Researcher: Which surface of the target, a cupin type-2 domain-containing protein from Burkholderiales, does the nanobody cover?

Target sequence: MAQAHARPGEVVRLAPYGERLAEHRTTAILKAEQLELVRIVLPAGRGLPEHRAPGEITVLCLEGRIAFDTPAGRQVMQAGDLIHLPRQEPHALLALENASALVTLCIARTA

Starting nanobody: QVQLQESGGGLVQAGGSLRLSCAASGNTYRFWIMGWYRQAPGKEREFVAAILRSGEAAYADSVKGRFTISRDNAKNTVYLQMNSLKPEDTAVYYCASSVGGYWGQGTQVTVSS

Folding the sequences together gives this model.
């Protein structure tokens, strides 16, 4: 499914999907020169096995509860919680409840 | 590294119960999230249940209320108590750690009508 990305300066509303979360899918919010933003949607029990991103990432939990497993820590995230990972940091996550989160990915190389 | 060994599978009549065990050994760092998945012939592997080291658990809708996941952290062992079994629960059940980063070899559960 093709989705229109947000334009520069455009306000993006990221309200929780709530009880309709299962009707939504992971979508790209925008991809810019140095950043990509993706809203991930995880029904309860769904997750991502251990993997690495080539650049730095942040994950902001928008709703639900997400078990987040990294070498630096193991934490359950809830709405409003944010985590930062350096490049190549292995991580896994599991939705303990229906959840969505905003992922910011760095795509620019350092000079 | 990580080894996961399932046991407790078998043949059981519909309405019956089984208890699966998964003994985990190796790098205990990998055992924070443990879980059970299953795969019926011709189908994709599907989530059944997961449990954190704290004891907090999540379940697939199809098993909620019938299956209970638990763990004994001192023994690095995870259990799946399966009650009110149905023929559609027939599958190979796999223990996993780190949301499927590591898998056991599986144990067969067959539920006859």
């Amino acid at each position: 499914m093709a989705q229109a990305h947000a334009r520069p300066g455009e306000v993006v509303r990221l309200a929780p999907y709530g009880e309709r979360l299962a009707e939504h899918r992971t979508t790209a919010i925008l991809k810019a020169e140095q950043l990509e933003l993706v809203r991930i949607v995880l029904p309860a029990g769904r997750g991502l096995p251990e993997h690495r991103a080539p650049g730095e990432i942040t994950v902001l939990c928008l709703e639900g509860r997400i078990a987040f497993d990294t070498p630096a820590g193991r934490q359950v995230m809830q709405a409003g919680d944010l985590i930062h990972l350096p490049r190549q940091e292995p991580h896994a996550l599991l939705a303990l409840e229906n959840a969505s989160a905003l992922v910011t990915l760095c795509i620019a190389r350092t000079a | 590294q990580v080894q996961l060994q399932e046991s407790g599978g078998g043949l059981v009549q519909a309405g019956g119960s089984l208890r699966l065990s998964c003994a985990a050994s190796g790098n205990t760092y990998r055992f924070w999230i443990m879980g059970w998945y299953r795969q019926a012939p011709g189908k994709e592997r599907e989530f059944v249940a997961a449990i954190l080291r704290s004891g907090e658990a999540a379940y697939a809708d199809s098993v909620k209320g019938r299956f209970t996941i638990s763990r004994d952290n001192a023994k690095n062992t995870v259990y799946l108590q399966m009650n009110s079994l149905k023929p559609e629960d027939t599958a190979v059940y796999y223990c996993a750690s780190s949301v499927g980063g590591y898998w056991g070899q599986g144990t067969q559960v067959t539920v006859s009508s």

Modeller: A patch of strands and loops, with hydrophobic Ala67, Leu94 and Leu96 amid charged Arg65, Asp69 and Arg74. Numbering is sequential along each chain. All structures and outcomes here are computed, not measured.

Researcher: Should the nanobody replacements Tyr29Phe/Glu56Asp/Ser98Gly go into affinity maturation?

Modeller: No; they are predicted to undermine binding badly, leaving no reliable pose. In the parent, our best design so far, Tyr29 hydrogen-bonds to the backbone of target Thr70 and Pro71, and Glu56 pairs with target Arg65. Phenylalanine lacks the hydroxyl and aspartate has less reach, but neither replacement is isolated.

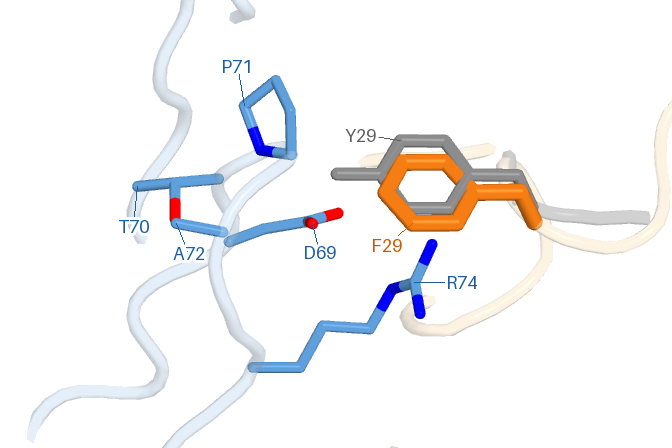
Tyr29Phe overlaid on the parent's pose near target Thr70 and Pro71, with the old side chain gray, the new orange and target residues blue. The close-ups each come from a single predicted structure, whose polar contacts are dashed; the text goes by what most predictions agree on, which may be fewer bonds.

Researcher: Tell me plainly whether Leu52Ile/Glu56Ile/Gly101Ala helps or harms binding.

Modeller: Harms, severely, with no convincing complex predicted. The parent's CDR2 Leu52 rests on target Ala67 and Leu96, while Gly101 grazes target Pro49. Isoleucine at 56 cannot form the salt bridge to Arg65, which may contribute.

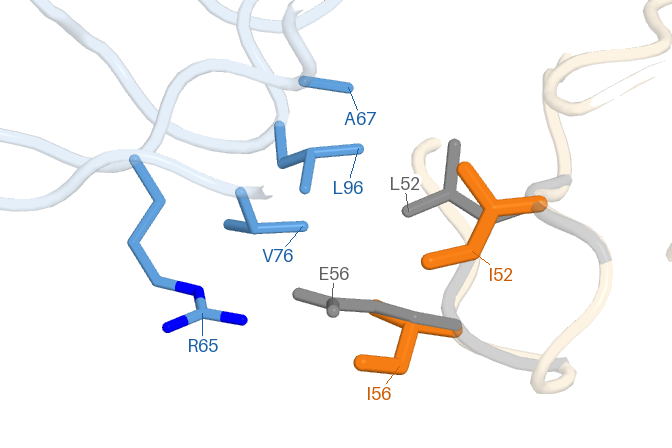
Leu52Ile/Glu56Ile overlaid on the parent's pose near target Arg65, Ala67 and Leu96.

Researcher: Could Ser98Ala cost the binder some grip?

Modeller: Yes, the modelled grip loosens sharply and the pose becomes uncertain. Ser98, in CDR3, only brushes target Pro49, Glu50, Asp69 and Ala92, so contacts hardly explain it. Its hydroxyl may help shape the loop.

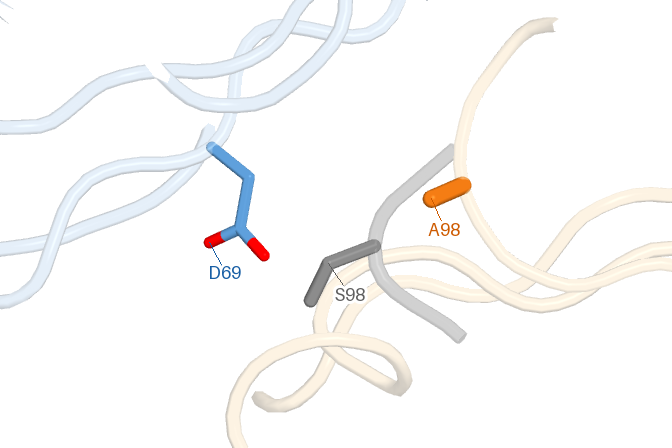
Ser98Ala near target Asp69.

Researcher: Does Tyr29Phe/Gly100Asn belong in the maturation round?

Modeller: No; predicted binding falls steeply, without a dependable pose. The hydroxyl at 29 goes again, and Gly100, which skims target Pro49, gives way to a less flexible residue. Either could matter.

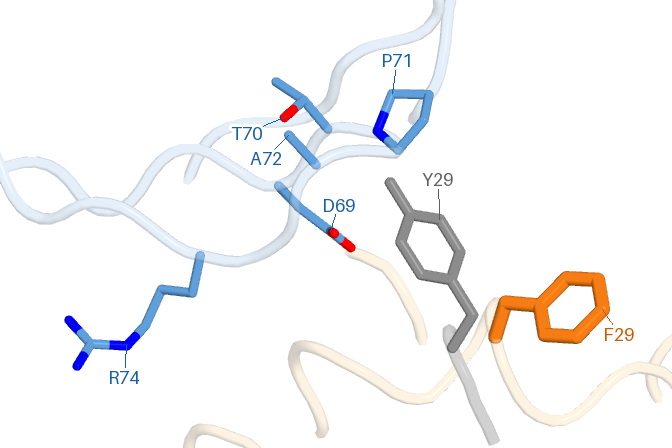
Tyr29Phe near target Thr70, Pro71 and Arg74.

Researcher: Does Leu52Ile alone help or harm?

Modeller: It helps predicted binding, and this variant becomes the parent. Ile52 keeps target Leu96 but loses Ala67, while binder Ala50 now meets target Leu94. The branching nearer the backbone may let CDR2 settle differently.

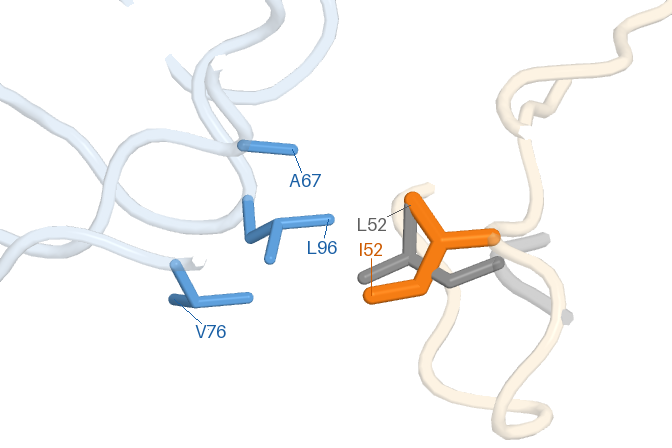
Leu52Ile near target Ala67 and Leu96.

Researcher: Could Ala58Tyr/Val99Tyr weaken the hold?

Modeller: Yes, drastically: no trustworthy pose is predicted. The parent's Ala58 touches target Leu96, and Val99 lies against target Gly47, Leu48, Pro49 and Leu94. Either large ring might crowd its site.

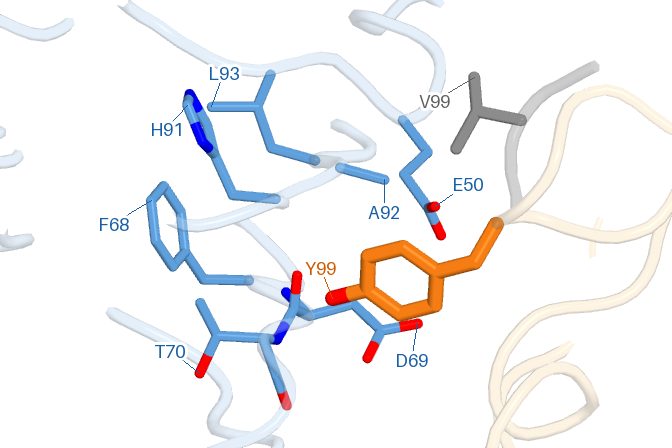
Val99Tyr overlaid on the parent's pose near target Asp69, Ala92 and Leu93.

Researcher: Should Ala58Tyr go forward by itself?

Modeller: No; it is expected to damage binding heavily, again with no settled pose. Replacing the methyl beside target Leu96 with a ring is enough to upset this parent, so the previous failure says little about position 99.

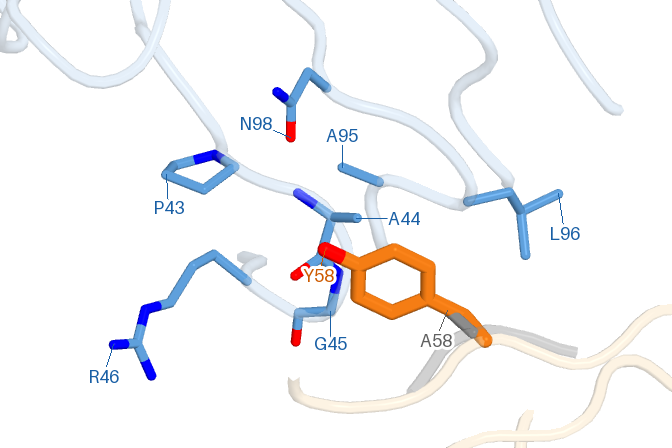
Ala58Tyr overlaid on the parent's pose near target Gly45, Ala95 and Leu96.

Researcher: Plainly, is Ile52Leu/Val99Tyr/Gly101Lys a help or a harm?

Modeller: A help, by prediction, and all three carry forward. Tyr99 trades valine's contacts with target Gly47, Leu48 and Pro49 for Asp69, Ala92 and Leu93, keeping Leu94. Its ring suits that largely nonpolar strand, and it hydrogen-bonds to Asp69. Lys101 leans on Pro49, and the restored Leu52 stays on Leu96.

In the binder's framework, Tyr37 gains a hydrogen bond to the target's Gly45 backbone, and Phe47 reaches Ala44. Binder Tyr29 lets go of Thr70 and Pro71. The credit belongs to the combination.

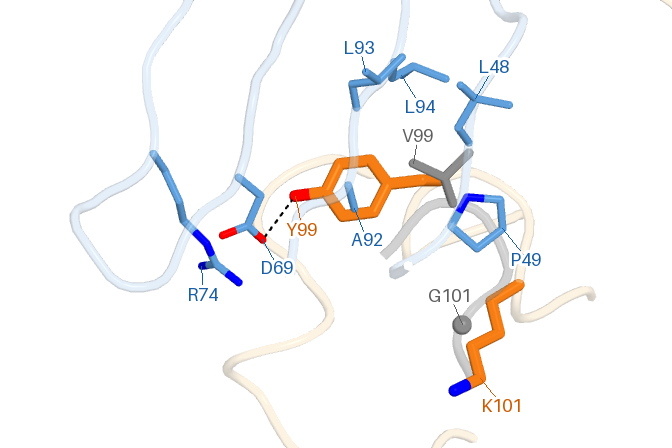
Val99Tyr/Gly101Lys near target Pro49, Asp69, Ala92 and Leu94.

Researcher: Might Glu56Asp/Ser98Leu/Tyr99Leu loosen the grip?

Modeller: Yes, greatly, and the prediction finds no firm pose. Leucine at 99 cannot hydrogen-bond to target Asp69, aspartate may fall short of Arg65, and Leu98 adds bulk where serine just grazed Pro49. Their effects cannot be separated.

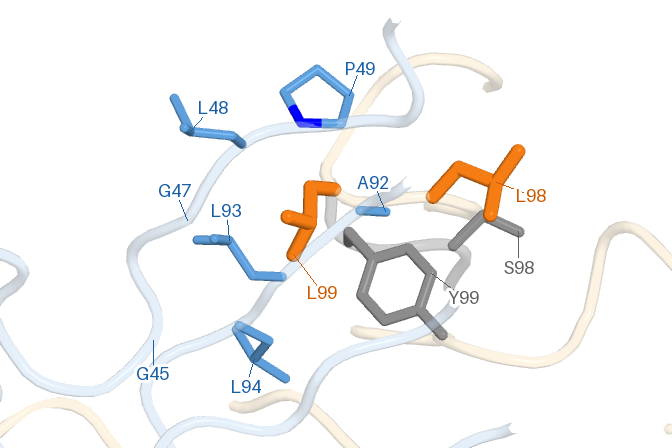
Ser98Leu/Tyr99Leu near target Leu48, Pro49 and Leu94.

Researcher: Is Tyr29Gln/Ala58Tyr worth taking into maturation?

Modeller: Yes; it seems to boost computed binding and becomes the parent. Gln29 keeps the backbone hydrogen bond to target Arg74, giving up tyrosine's packing there and its bond to Asp69. Tyr58 extends alanine's Leu96 contact to target Arg65 and Glu97, whose aliphatic stems can support a ring, though binder Glu56 loses its salt bridge. The same tyrosine failed earlier, so its fit probably depends on the other replacements now present.

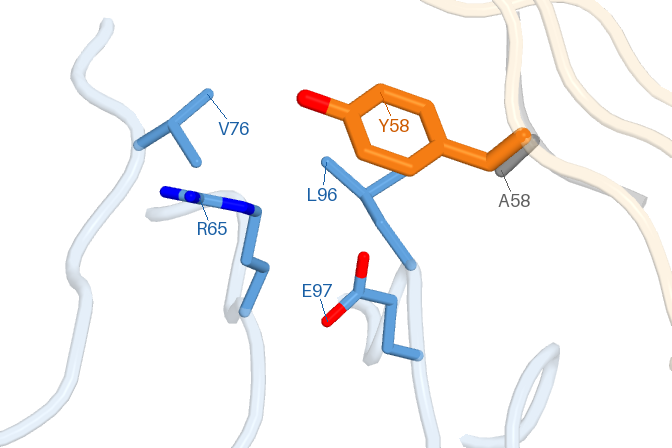
Ala58Tyr near target Arg65, Leu96 and Glu97.

Researcher: Help or harm from Leu52Thr/Ser98Leu?

Modeller: Substantial predicted harm, with no credible pose. Threonine offers target Leu96 less hydrophobic surface than leucine does, and position 98, in passing contact with Pro49, again grows and loses its hydroxyl. Either may be responsible.

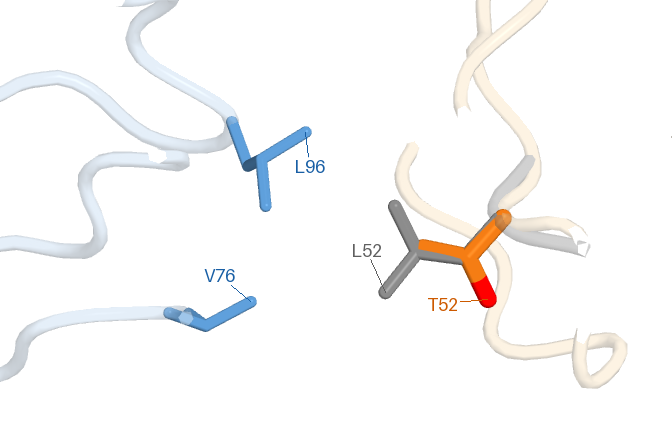
Leu52Thr overlaid on the parent's pose near target Val76 and Leu96.

Researcher: Could Trp32Leu/Ala50Ile/Tyr99Phe cost some grip?

Modeller: Yes, a great deal, as modelled, and the pose is unresolved. The parent's CDR1 Trp32 spreads across target Ala67, Arg74 and Gln75, a span leucine would struggle to cover. Phe99 lacks a hydroxyl for Asp69, and Ile50 enlarges a residue only just meeting Leu96. None is isolated.

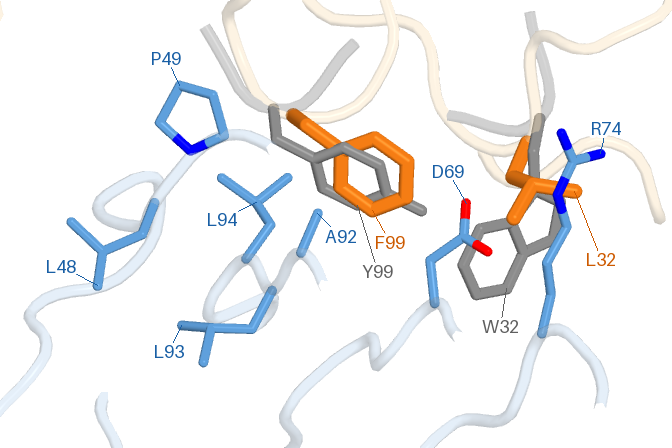
Trp32Leu/Tyr99Phe overlaid on the parent's pose near target Asp69, Arg74 and Leu94.

Researcher: Should Tyr58Ala/Tyr99Gly enter the maturation round?

Modeller: No; predicted binding is far weaker, and the binder shifts. Ala58 retains only target Leu96. Gly99 abandons Asp69 and the strand from Ala92 to Leu94, merely brushing Leu48 and Pro49. Binder Arg30 and Glu56 gain salt bridges to target Glu50 and Arg65, but these apparently cannot make up for the missing rings.

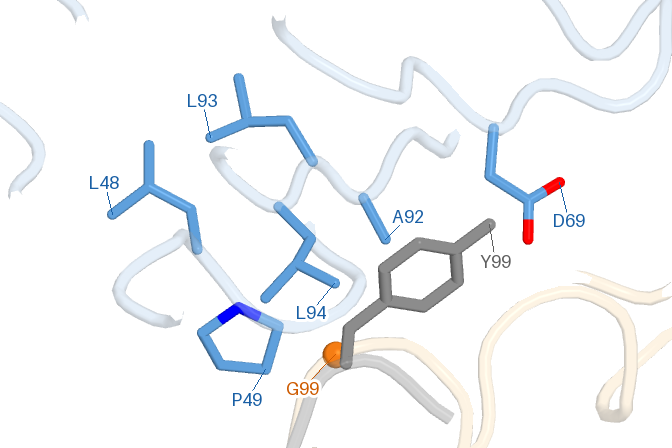
Tyr99Gly near target Asp69, Ala92 and Leu94.

Researcher: Tell me whether Ile33Leu/Leu52Ile helps or harms.

Modeller: It harms predicted binding greatly, and the nanobody sits in a different pose. Position 33 leaves target Leu94 and scarcely reaches Asp69 and Ala92, while 52 moves from Leu96 to Gly73. Leu52Ile helped an earlier parent, so I suspect Leu33's shape or the changed surroundings.

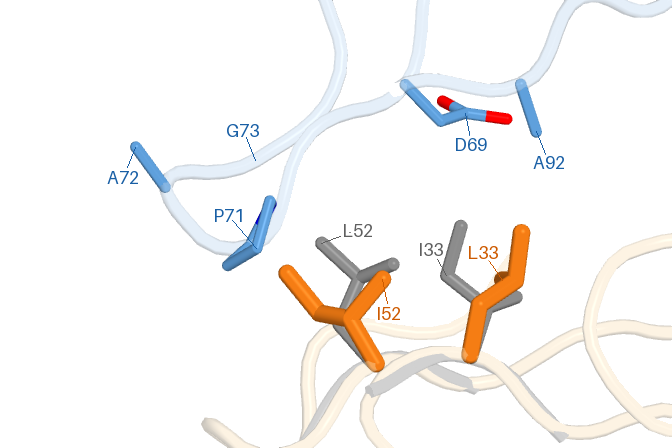
Ile33Leu/Leu52Ile, with the parent laid onto the new pose, near target Asp69, Gly73 and Ala92.

Researcher: Could Ile33Val/Tyr58Phe slacken the grip?

Modeller: No, the modelled grip tightens, and both carry forward. Val33, smaller but branched like isoleucine, stays on target Leu94. Phe58 keeps Arg65 and Leu96 while releasing Glu97, suggesting the hydroxyl is dispensable. Binder Glu56 regains its salt bridge and Trp32 adds target Val76, although binder Arg53 comes near the like-charged target Arg74. Neither replacement earns the credit alone.

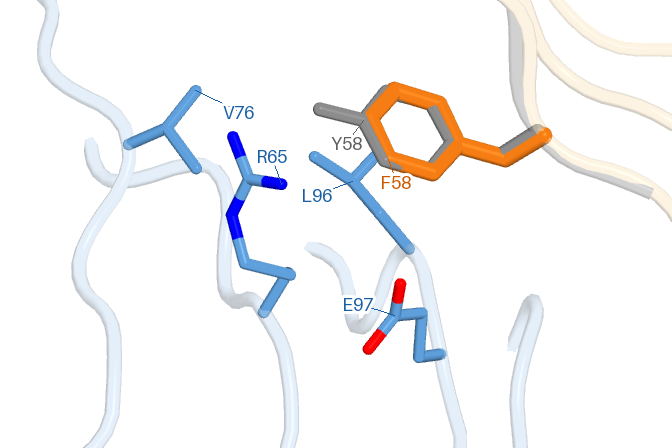
Tyr58Phe near target Arg65, Leu96 and Glu97.

Researcher: Would you take Ala50Leu/Phe58Ala/Tyr99Arg into maturation?

Modeller: No; expected binding drops sharply, with no clear pose. Arginine might pair with target Asp69, but is probably a poor substitute for a ring against Ala92, Leu93 and Leu94. The ring over Arg65 also goes, and Leu50 adds bulk near Leu96, so the cause is open.

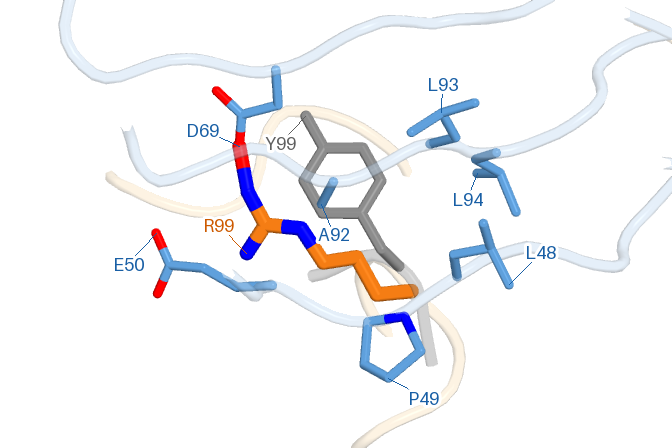
Tyr99Arg near target Asp69, Ala92 and Leu94.

Researcher: Does Phe58Leu/Gly100Arg help or harm?

Modeller: It harms predicted binding severely, and no pose stands out. Leucine lacks the flat face that phenylalanine offers target Arg65 and Leu96, while arginine puts bulk and charge where glycine skimmed Pro49. Either could be the problem.

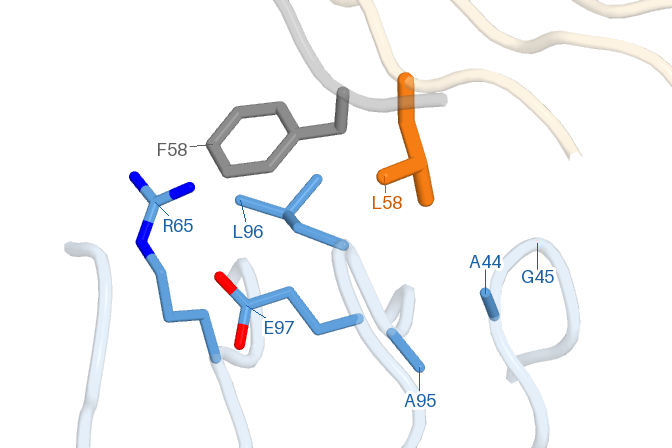
Phe58Leu near target Arg65, Leu96 and Glu97.

Researcher: Which design is best overall?

Modeller: The one carrying Tyr29Gln/Ile33Val/Ala58Phe/Val99Tyr/Gly101Lys. It is predicted to bind far better than the start, with a confidently modelled interface.

Final nanobody: QVQLQESGGGLVQAGGSLRLSCAASGNTQRFWVMGWYRQAPGKEREFVAAILRSGEAFYADSVKGRFTISRDNAKNTVYLQMNSLKPEDTAVYYCASSYGKYWGQGTQVTVSS

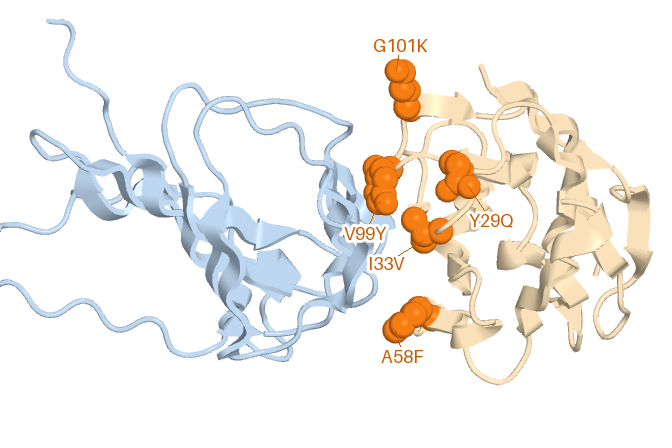
The final complex, with the target pale blue, the binder pale orange and side chains differing from the start as orange spheres.

Researcher: What does this target want from a binder?

Modeller: The predictions favor hydrophobic cover for its exposed leucines, with polar contacts alongside. Binder Tyr99 supplies both, lying along target Ala92 to Leu94 and hydrogen-bonding to Asp69. Target Leu94 also takes a compact, branched residue at binder 33. Target Leu96 takes an aliphatic residue at 52 and, once the other replacements are present, an aromatic ring at 58, with Glu56 pairing with Arg65.

Around these, the favored design keeps the broad Trp32 across target Ala67 and Arg74 to Val76, a backbone hydrogen bond from position 29 to Arg74, and framework Tyr37 and Phe47 against Gly45.

The predictions argue against replacing binder Ser98, even with alanine. Variants that enlarge Ala50 or Gly100, or replace Trp32, Glu56 or Tyr99, also fare badly, though always with other replacements alongside. And since Leu52Ile and Ala58Tyr each appear in both gains and losses, avoid assuming that a replacement transfers between parents.